Researcher: This site on a Mycobacteriaceae amidase mixes aromatic rings with charges of both signs, spread across helices and strands. How does a binder cover the greasy parts while satisfying the charged ones? We start from an 81-residue minibinder.

Target: MRNGARITITCYARGTVFDGGPYDMSTDLWNRLADGGYVTDAMLDTGSDDPVVPPCATESMRPAQPRAAGRTVGSNPGEEGSALWGALEKWYFASGKRSYPAVDGAPRDLASSARAAGWTVVREPRDRAVVVIPPGVLDAPGTGHVAWVDATSSRPDGTYLRITEMAAPDTAPHIWSGRTVRALPELSYILLP

Starting binder: RKKTLKNGNKKYRYLIDFVFIFPDTGKVVPITVIYFSDTDDVREIKFSDKVHDQAFAELEEYEGGGFATWRLKSIRIEKIR

Backbone model:
């Protein structure tokens, strides 16, 4: 959900506790969207920490995964010219030049590192996200690989990712490159908040 | 959100010269993007999704459907005003 986006909520439910968001709150309150999904109250400006809509008639719903705001650092934690560095430069500017995610370790461990730092990590393809590529997938080396997802597209044979990457497999450090690849189930995506 | 204005109201005009190479064929493709922005931060232009999307639209004409690997051989950014 974009900051400042106008949405219509219809009812609330209690669900999994979410910590974070632009208001730095902890809440189990979820608001049902007109189209049937849910968004955590931590991500909405309703003017209240309490429900502003009636409870949903059935509260056994699994809420939609919101985009969490995790821990940050003030400088790019990746080694300059590395795959991680390139992906995080794209992240930084895509986030509006706010900060870098407080991630560490090898690319193969980055999804785990990002989740531990409080960022949202999903298995579904998303644009404007860091894709984490395990060793041996898409030619990734033993340390894994990461890239920036510029766009996703649906084709008759699956979902495709247009990615921009630094130090792609068999490519020297500091070299930008790109490719279109088929989204694979082994991939994970670290989302902007 | 106000309707996006055409380029006449932006503070700066940038000329971005990309040189791409397709390693499978060795073809070198120069692409120039003209981009208007209120930012004075050249790094923001360099990493802008909007600038890259304009360049990629032209690049896709060379690769016929978007499957070819490309590498960025060079990028030059010039603020014209």
């Amino acid at each position: 959900m974009r900051n400042g986006a106008r949405i219509t909520i219809t009812c609330y439910a209690r669900g999994t506790v979410f910590d974070g968001g632009p208001y730095d709150m902890s809440t189990d309150l979820w608001n049902r969207l007109a189209d049937g999904g849910y968004v955590t109250d931590a991500m909405l400006d309703t003017g209240s920490d309490d429900p502003v809509v009636p409870p949903c008639a059935t509260e056994s719903m699994r809420p939609a995964q919101p985009r969490a705001a995790g821990r940050t650092v003030g400088s790019n934690p990746g080694e300059e010219g590395s795959a991680l560095w390139g992906a995080l430069e794209k992240w930084y500017f895509a986030s509006g030049k706010r900060s870098y995610p407080a991630v560490d370790g090898a690319p193969r461990d980055l999804a785990s590192s990002a989740r531990a730092a409080g960022w949202t990590v999903v298995r579904e393809p998303r644009d404007r996200a860091v894709v984490v590529i395990p060793p041996g997938v898409l030619d990734a080396p033993g340390t894994g690989h990461v890239a920036w997802v510029d766009a996703t597209s649906s084709r008759p044979d699956g979902t495709y990712l247009r990615i921009t990457e630094m130090a792609a497999p068999d490519t020297a450090p500091h070299i930008w490159s790109g490719r279109t690849v088929r989204a694979l189930p082994e991939l994970s995506y670290i989302l902007l908040p | 959100r106000k309707k996006t204005l055409k380029n006449g109201n932006k503070k700066y005009r940038y000329l971005i010269d990309f040189v791409f190479i397709f390693p499978d064929t060795g073809k070198v493709v120069p692409i120039t993007v003209i981009y208007f922005s209120d930012t004075d931060d050249v790094r923001e232009i360099k990493f802008s999704d909007k600038v890259h999307d304009q360049a990629f639209a032209e690049l896709e004409e060379y690769e016929g459907g978007g499957f070819a690997t490309w590498r960025l051989k060079s990028i030059r950014i010039e603020k014209i005003r």

Modeller: Every structure and binding effect here is computed, and none is measured. Each round is compared with the incumbent, the best design so far. Swaps are always in the binder, and residues numbered above 81 belong to the target.

Researcher: What do D41Q, in a loop, and F56R, in the second helix, do together?

Modeller: Computed binding goes down sharply. Asp41 had a salt bridge with Lys97, and Phe56 lay against Arg162. The variant has no reliable placement. Putting arginine beside arginine may be repulsive, but the swaps cannot be separated.

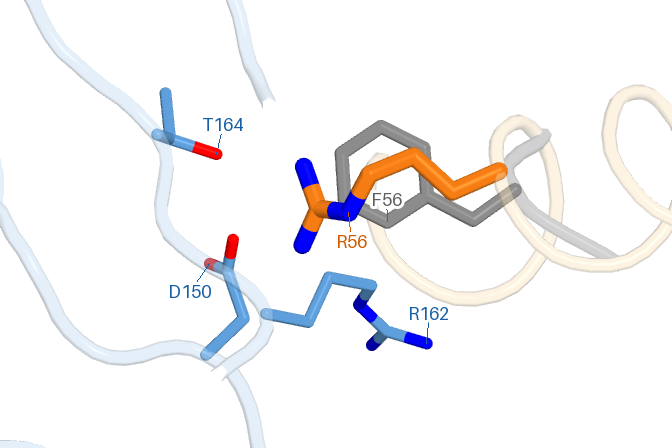
F56R laid onto the earlier pose near Asp150, Arg162 and Thr164, with the old side chain gray, the new one orange and target residues blue. In every panel, a dashed line is a polar contact in that particular model; the text follows the consensus of the predictions, so the two can differ.

Researcher: And D41N with F56D?

Modeller: The predicted effect is negative. Asn41 loses the link to Lys97. Asp56 pairs with Arg162 but also approaches the like-charged Asp150, which may offset the gain, and Arg71 leaves Ser177.

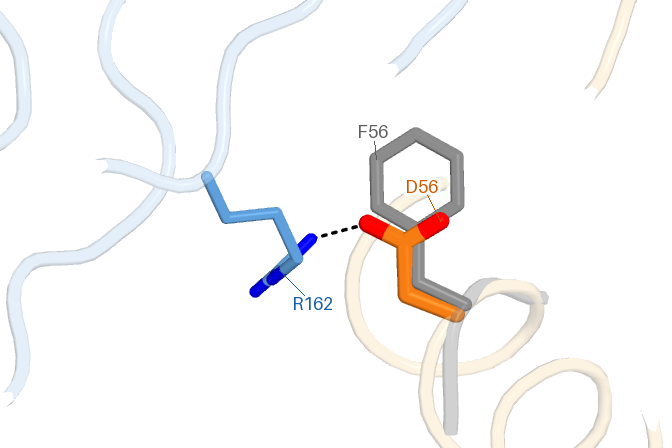
F56D beside Arg162, with the old binder laid onto the new pose.

Researcher: What about L72K, in the third strand?

Modeller: The predicted effect is strongly negative. Leu72 rested on Trp176 and shared a backbone hydrogen bond with it; with lysine, no dependable pose emerges. This spot probably suits a compact hydrophobic side chain.

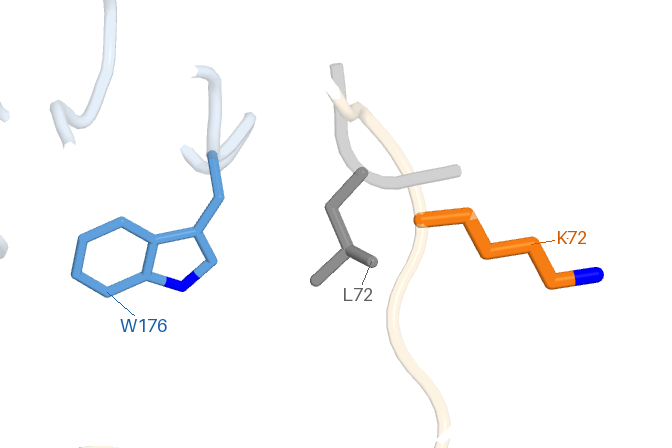
L72K laid onto the earlier pose beside Trp176.

Researcher: E44L, in the first helix?

Modeller: Computed binding goes down a long way. Glu44 lay against Phe93 while pairing with Lys97. Leucine could supply the greasy contact but not the charge, which may be why the binder's placement becomes uncertain.

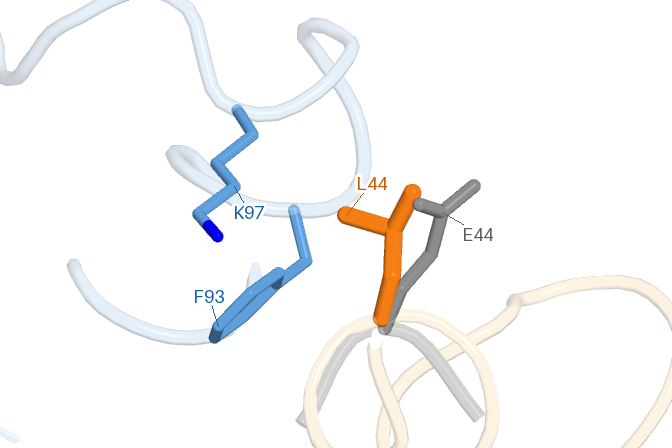
E44L near Phe93 and Lys97.

Researcher: How do D53N and A57D fare, both in the second helix?

Modeller: Computed binding goes up, and this becomes the incumbent. Asn53 trades a salt bridge with Arg162 for a hydrogen bond, while Asp57 forms a salt bridge to it where alanine made no lasting contact. The charge moves one helical turn along, plausibly letting both residues hold the arginine.

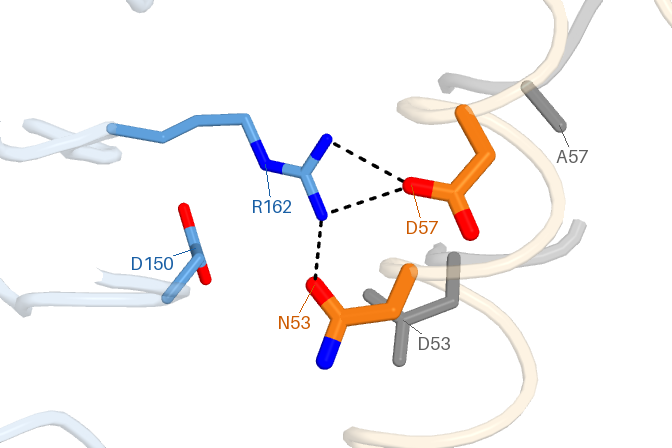
D53N and A57D near Asp150 and Arg162.

Researcher: Next, R43K with H52A, one in each helix?

Modeller: The predicted effect is positive, so both are carried forward. Lys43 stays on Phe93 but drops arginine's salt bridge with Glu89. Ala52 gives up histidine's hydrogen bond to Lys90 and touches Asp150. Elsewhere, Phe47 gains a backbone hydrogen bond to Lys90, Asp49 meets Trp148 and Asn53 meets Asp150, though Gly66 loses its bond to Thr180. Smaller side chains may let the helices settle closer.

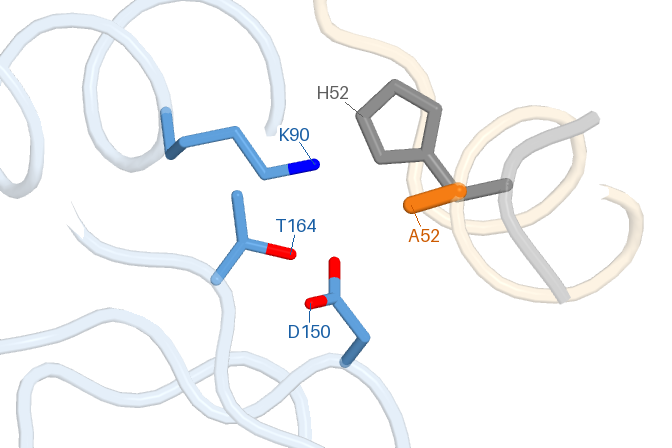
H52A near Lys90, Asp150 and Thr164, with the old binder laid onto the new pose.

Researcher: R71K and L72R, neighbours in the third strand?

Modeller: Computed binding goes down steeply. Arg71 lay along Ile175 and Ser177, and Leu72 held Trp176. Neither replacement keeps a steady contact, and the binder shifts, taking Glu44 off Phe93. This fits a need for leucine at 72, although the other swap may contribute.

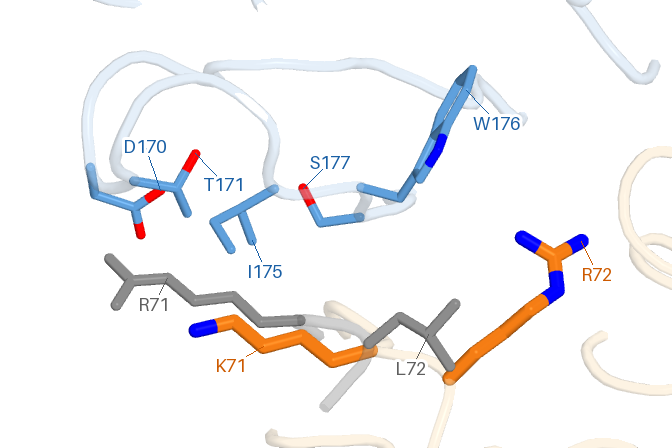
R71K and L72R near Ile175, Trp176 and Ser177.

Researcher: What happens with E44H and E61M, one in each helix?

Modeller: The predicted effect is large and negative. His44 loses both Phe93 and Lys97. The binder adopts a different pose, in which the previously unengaged position 61 puts methionine against Glu89, Tyr92, Phe93 and Lys97. Those contacts belong to another arrangement, so they do not simply add to the old interface.

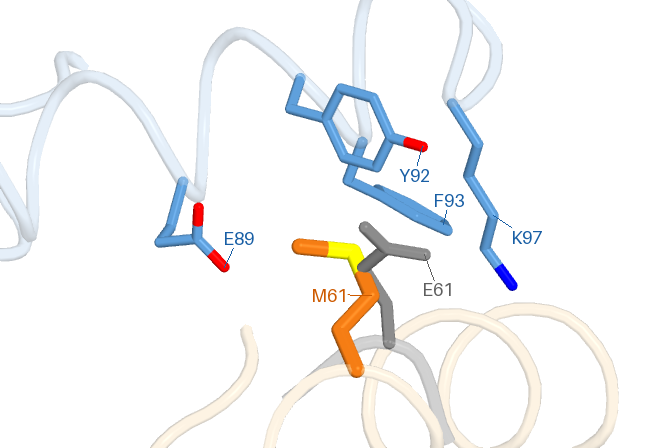
E61M near Glu89, Tyr92, Phe93 and Lys97, with the old binder laid onto the new pose.

Researcher: Suppose K43F accompanies F56D?

Modeller: Computed binding goes down heavily, with no trustworthy pose. Lys43 touched Phe93, and the incumbent's Phe56 spreads over Arg162, Ile163, Gly178 and Arg179. Aspartate probably cannot cover that surface, but Phe43 could share the blame.

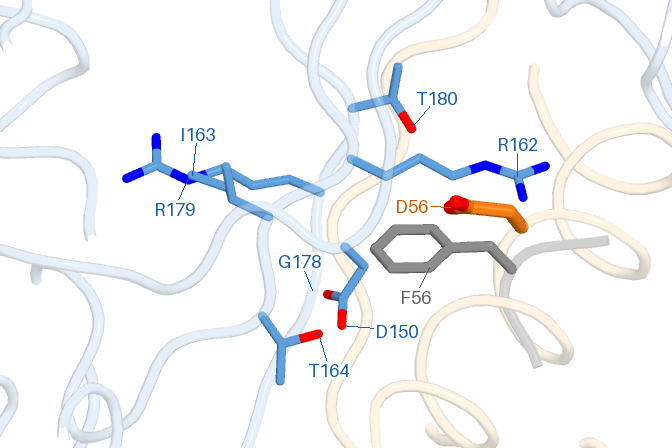
F56D laid onto the earlier pose near Arg162, Ile163, Gly178 and Arg179.

Researcher: And G65D, in a loop?

Modeller: The predicted effect is about neutral, and the incumbent stays. Neither glycine nor aspartate holds the target, so the new charge apparently finds no partner.

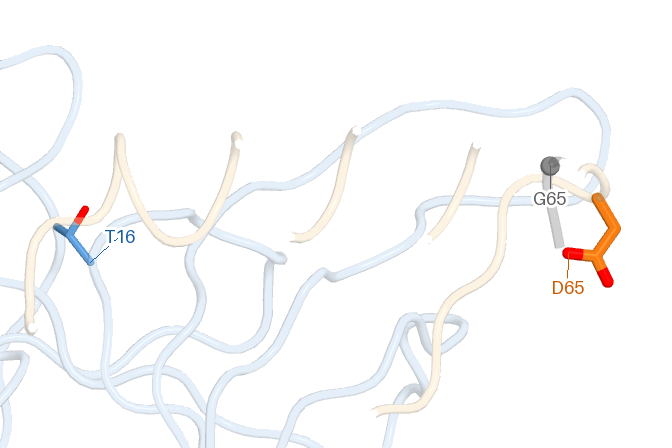
G65D near the target's Thr16.

Researcher: K43Y with E44D, in the first helix?

Modeller: The predicted effect is heavily negative, and the docking becomes uncertain. Both original residues lay on Phe93, with Glu44 also reaching Lys97. Aspartate keeps the charge but may be too short for both jobs, or tyrosine may crowd the patch.

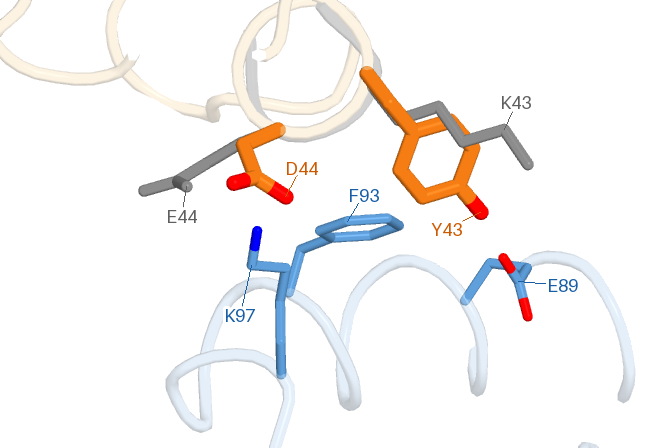
K43Y and E44D laid onto the earlier pose near Glu89, Phe93 and Lys97.

Researcher: What does W70F do in the third strand?

Modeller: Computed binding goes up, giving a new incumbent. Phe70 keeps tryptophan's contacts with Ser177 and Gly178, including the backbone bond to Gly178, and adds Thr164. Lys46 now rests on Trp176 and makes a backbone hydrogen bond to it. The smaller ring seems to seat better, even though Asp49 loses its salt bridge with Arg128, and Ala52 and Asn53 stop pressing on Asp150.

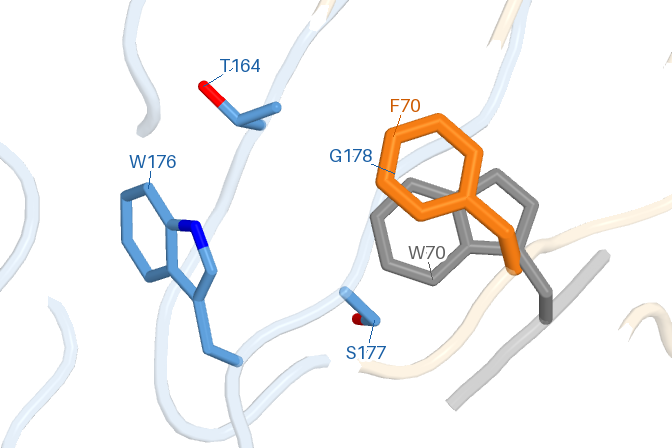
W70F near Thr164, Trp176, Ser177 and Gly178.

Researcher: R13V in the first strand, with F47L in the first helix?

Modeller: Computed binding goes down sharply. Position 13 has no stable target contact either way. Phe47 nestled among Trp85, Glu89, Lys90, Phe93, Met166 and Trp176; leucine loses Trp85, Glu89 and Met166, and Lys46 leaves Trp176. Leucine probably underfills this hollow, though Val13 might affect the fold.

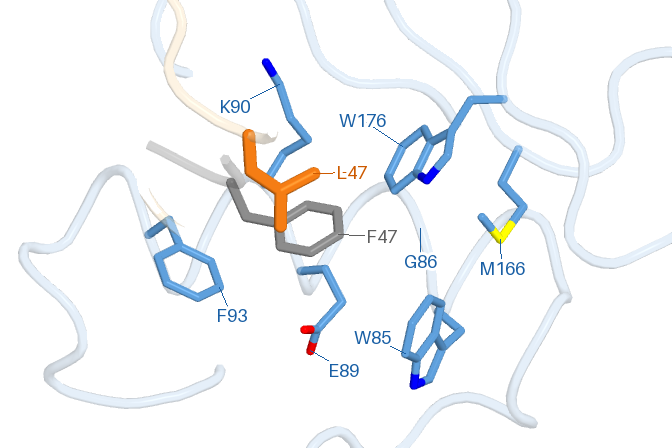
F47L among Trp85, Glu89, Lys90, Phe93, Met166 and Trp176.

Researcher: How about F67P, in a loop, with L72Y?

Modeller: The predicted effect is strongly negative. Phe67 lay against Tyr160, whereas proline only grazes Thr180. Tyr72 loses the backbone bond to Trp176 and merely brushes it as the binder shifts. Either swap could be responsible.

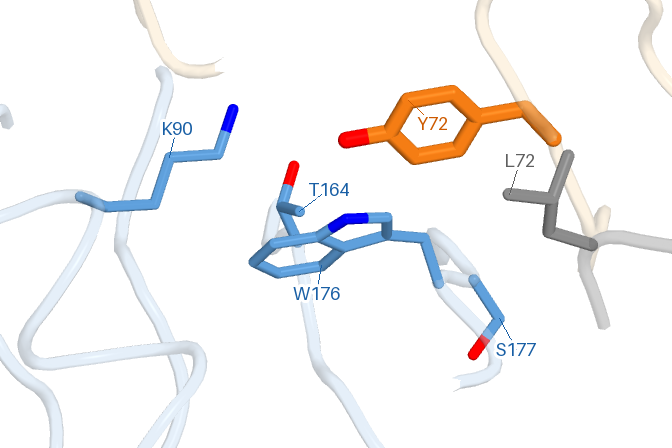
L72Y near Lys90, Thr164, Trp176 and Ser177.

Researcher: And F47L with D49S, in the second helix?

Modeller: Computed binding goes down markedly. Leu47 again misses Trp85 and Met166. Ser49 keeps a hydrogen bond to Trp148 and replaces an unfavorable approach to Asp150 with another hydrogen bond, but forfeits the salt bridge with Lys90. Relieving that repulsion apparently does not cover the losses.

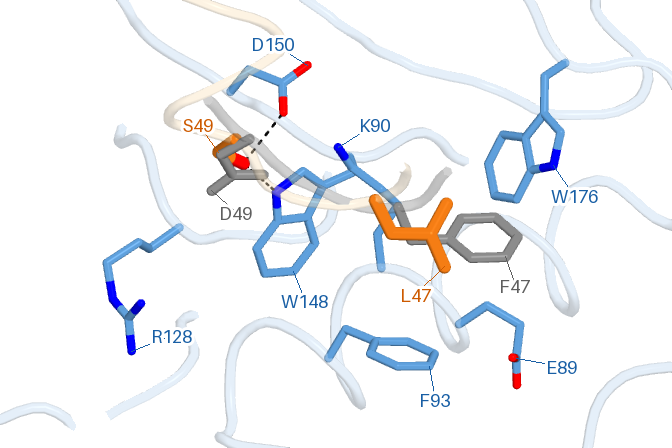
F47L and D49S near Lys90, Phe93, Trp148, Asp150 and Trp176.

Researcher: What does L72Y do alone?

Modeller: Its predicted effect is large and negative. Tyrosine retains both the side-chain contact and the backbone bond with Trp176, so its own contacts do not explain this. Lys46 loses its hold on Trp176, suggesting that the bulkier ring disturbs the neighbouring fit.

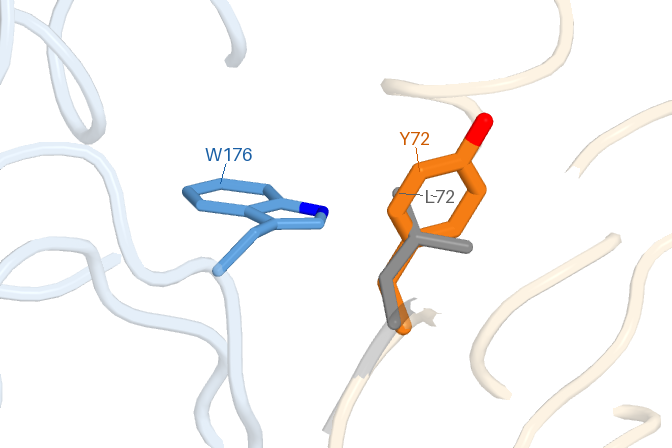
L72Y beside Trp176.

Researcher: F18A, in the first strand?

Modeller: Computed binding goes down. Neither residue engages the target, yet Lys46 leaves Trp176 and Phe70 leaves Thr164, while contacts with Arg128 and Asp150 return. Phe18 may support the binder's shape from behind the interface.

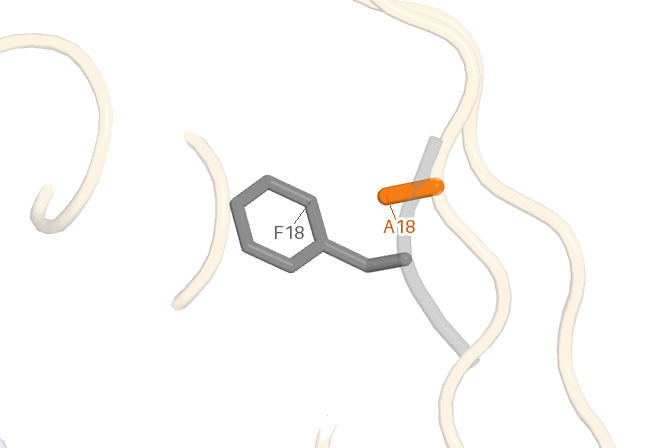
F18A, with the old binder laid onto the new pose and no target residue close enough to draw.

Researcher: What about D49S with F67P?

Modeller: The predicted effect is strongly negative. Ser49 again bonds to Trp148 and Asp150 without holding Lys90, and Pro67 abandons Tyr160. Phe70 slips off Thr164 and Ser177, and a new salt bridge from Glu60 to Arg155 seems not to compensate. Neither swap is tested alone.

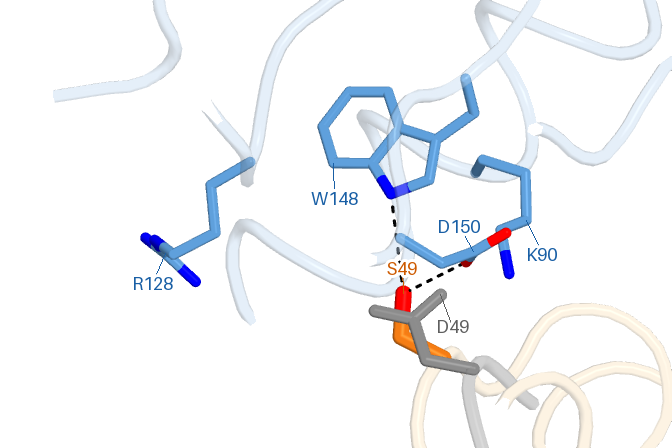
D49S near Lys90, Arg128, Trp148 and Asp150.

Researcher: Which design comes out best overall?

Modeller: The one carrying R43K, H52A, D53N, A57D and W70F. Its computed binding is far above that of the start, and its interface is confidently predicted.

Final binder: RKKTLKNGNKKYRYLIDFVFIFPDTGKVVPITVIYFSDTDDVKEIKFSDKVANQAFDELEEYEGGGFATFRLKSIRIEKIR

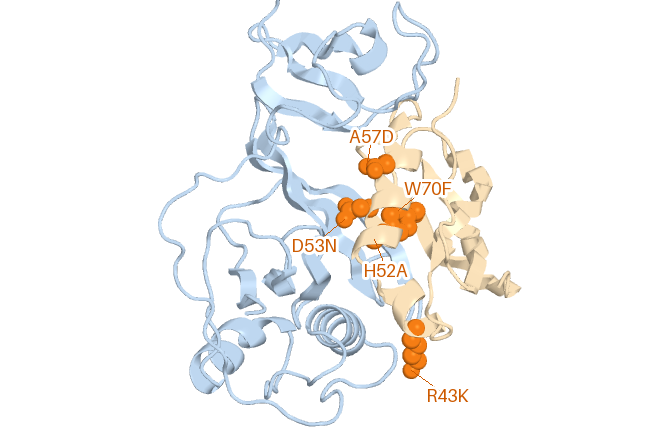
The whole final complex, with the target pale blue, the binder pale orange and side chains that differ from the start as orange spheres.

Researcher: So what does this target want from a binder?

Modeller: The predictions favor closely fitted hydrophobic side chains around Trp176: phenylalanine at 47, reaching Trp85 and Met166, and leucine at 72. At 70 they prefer phenylalanine to tryptophan, with the binder's strand making backbone bonds to Trp176 and Gly178. Phe56 over Arg162 and Phe67 on Tyr160 also look worth keeping, although the evidence for 47, 56 and 67 comes from paired swaps.

Around these, the predictions favor acids facing the target's basic residues: Asp41 and Glu44 at Lys97, Asp49 at Lys90, and Asp57 and Glu60 at Arg162, joined by neutral Asn53. Lys43 and Ala52 are favored as a pair. They argue against a positive charge or a bulky ring at 72, losing glutamate at 44, shrinking Phe47, and trimming Phe18, which seems to matter without touching the target.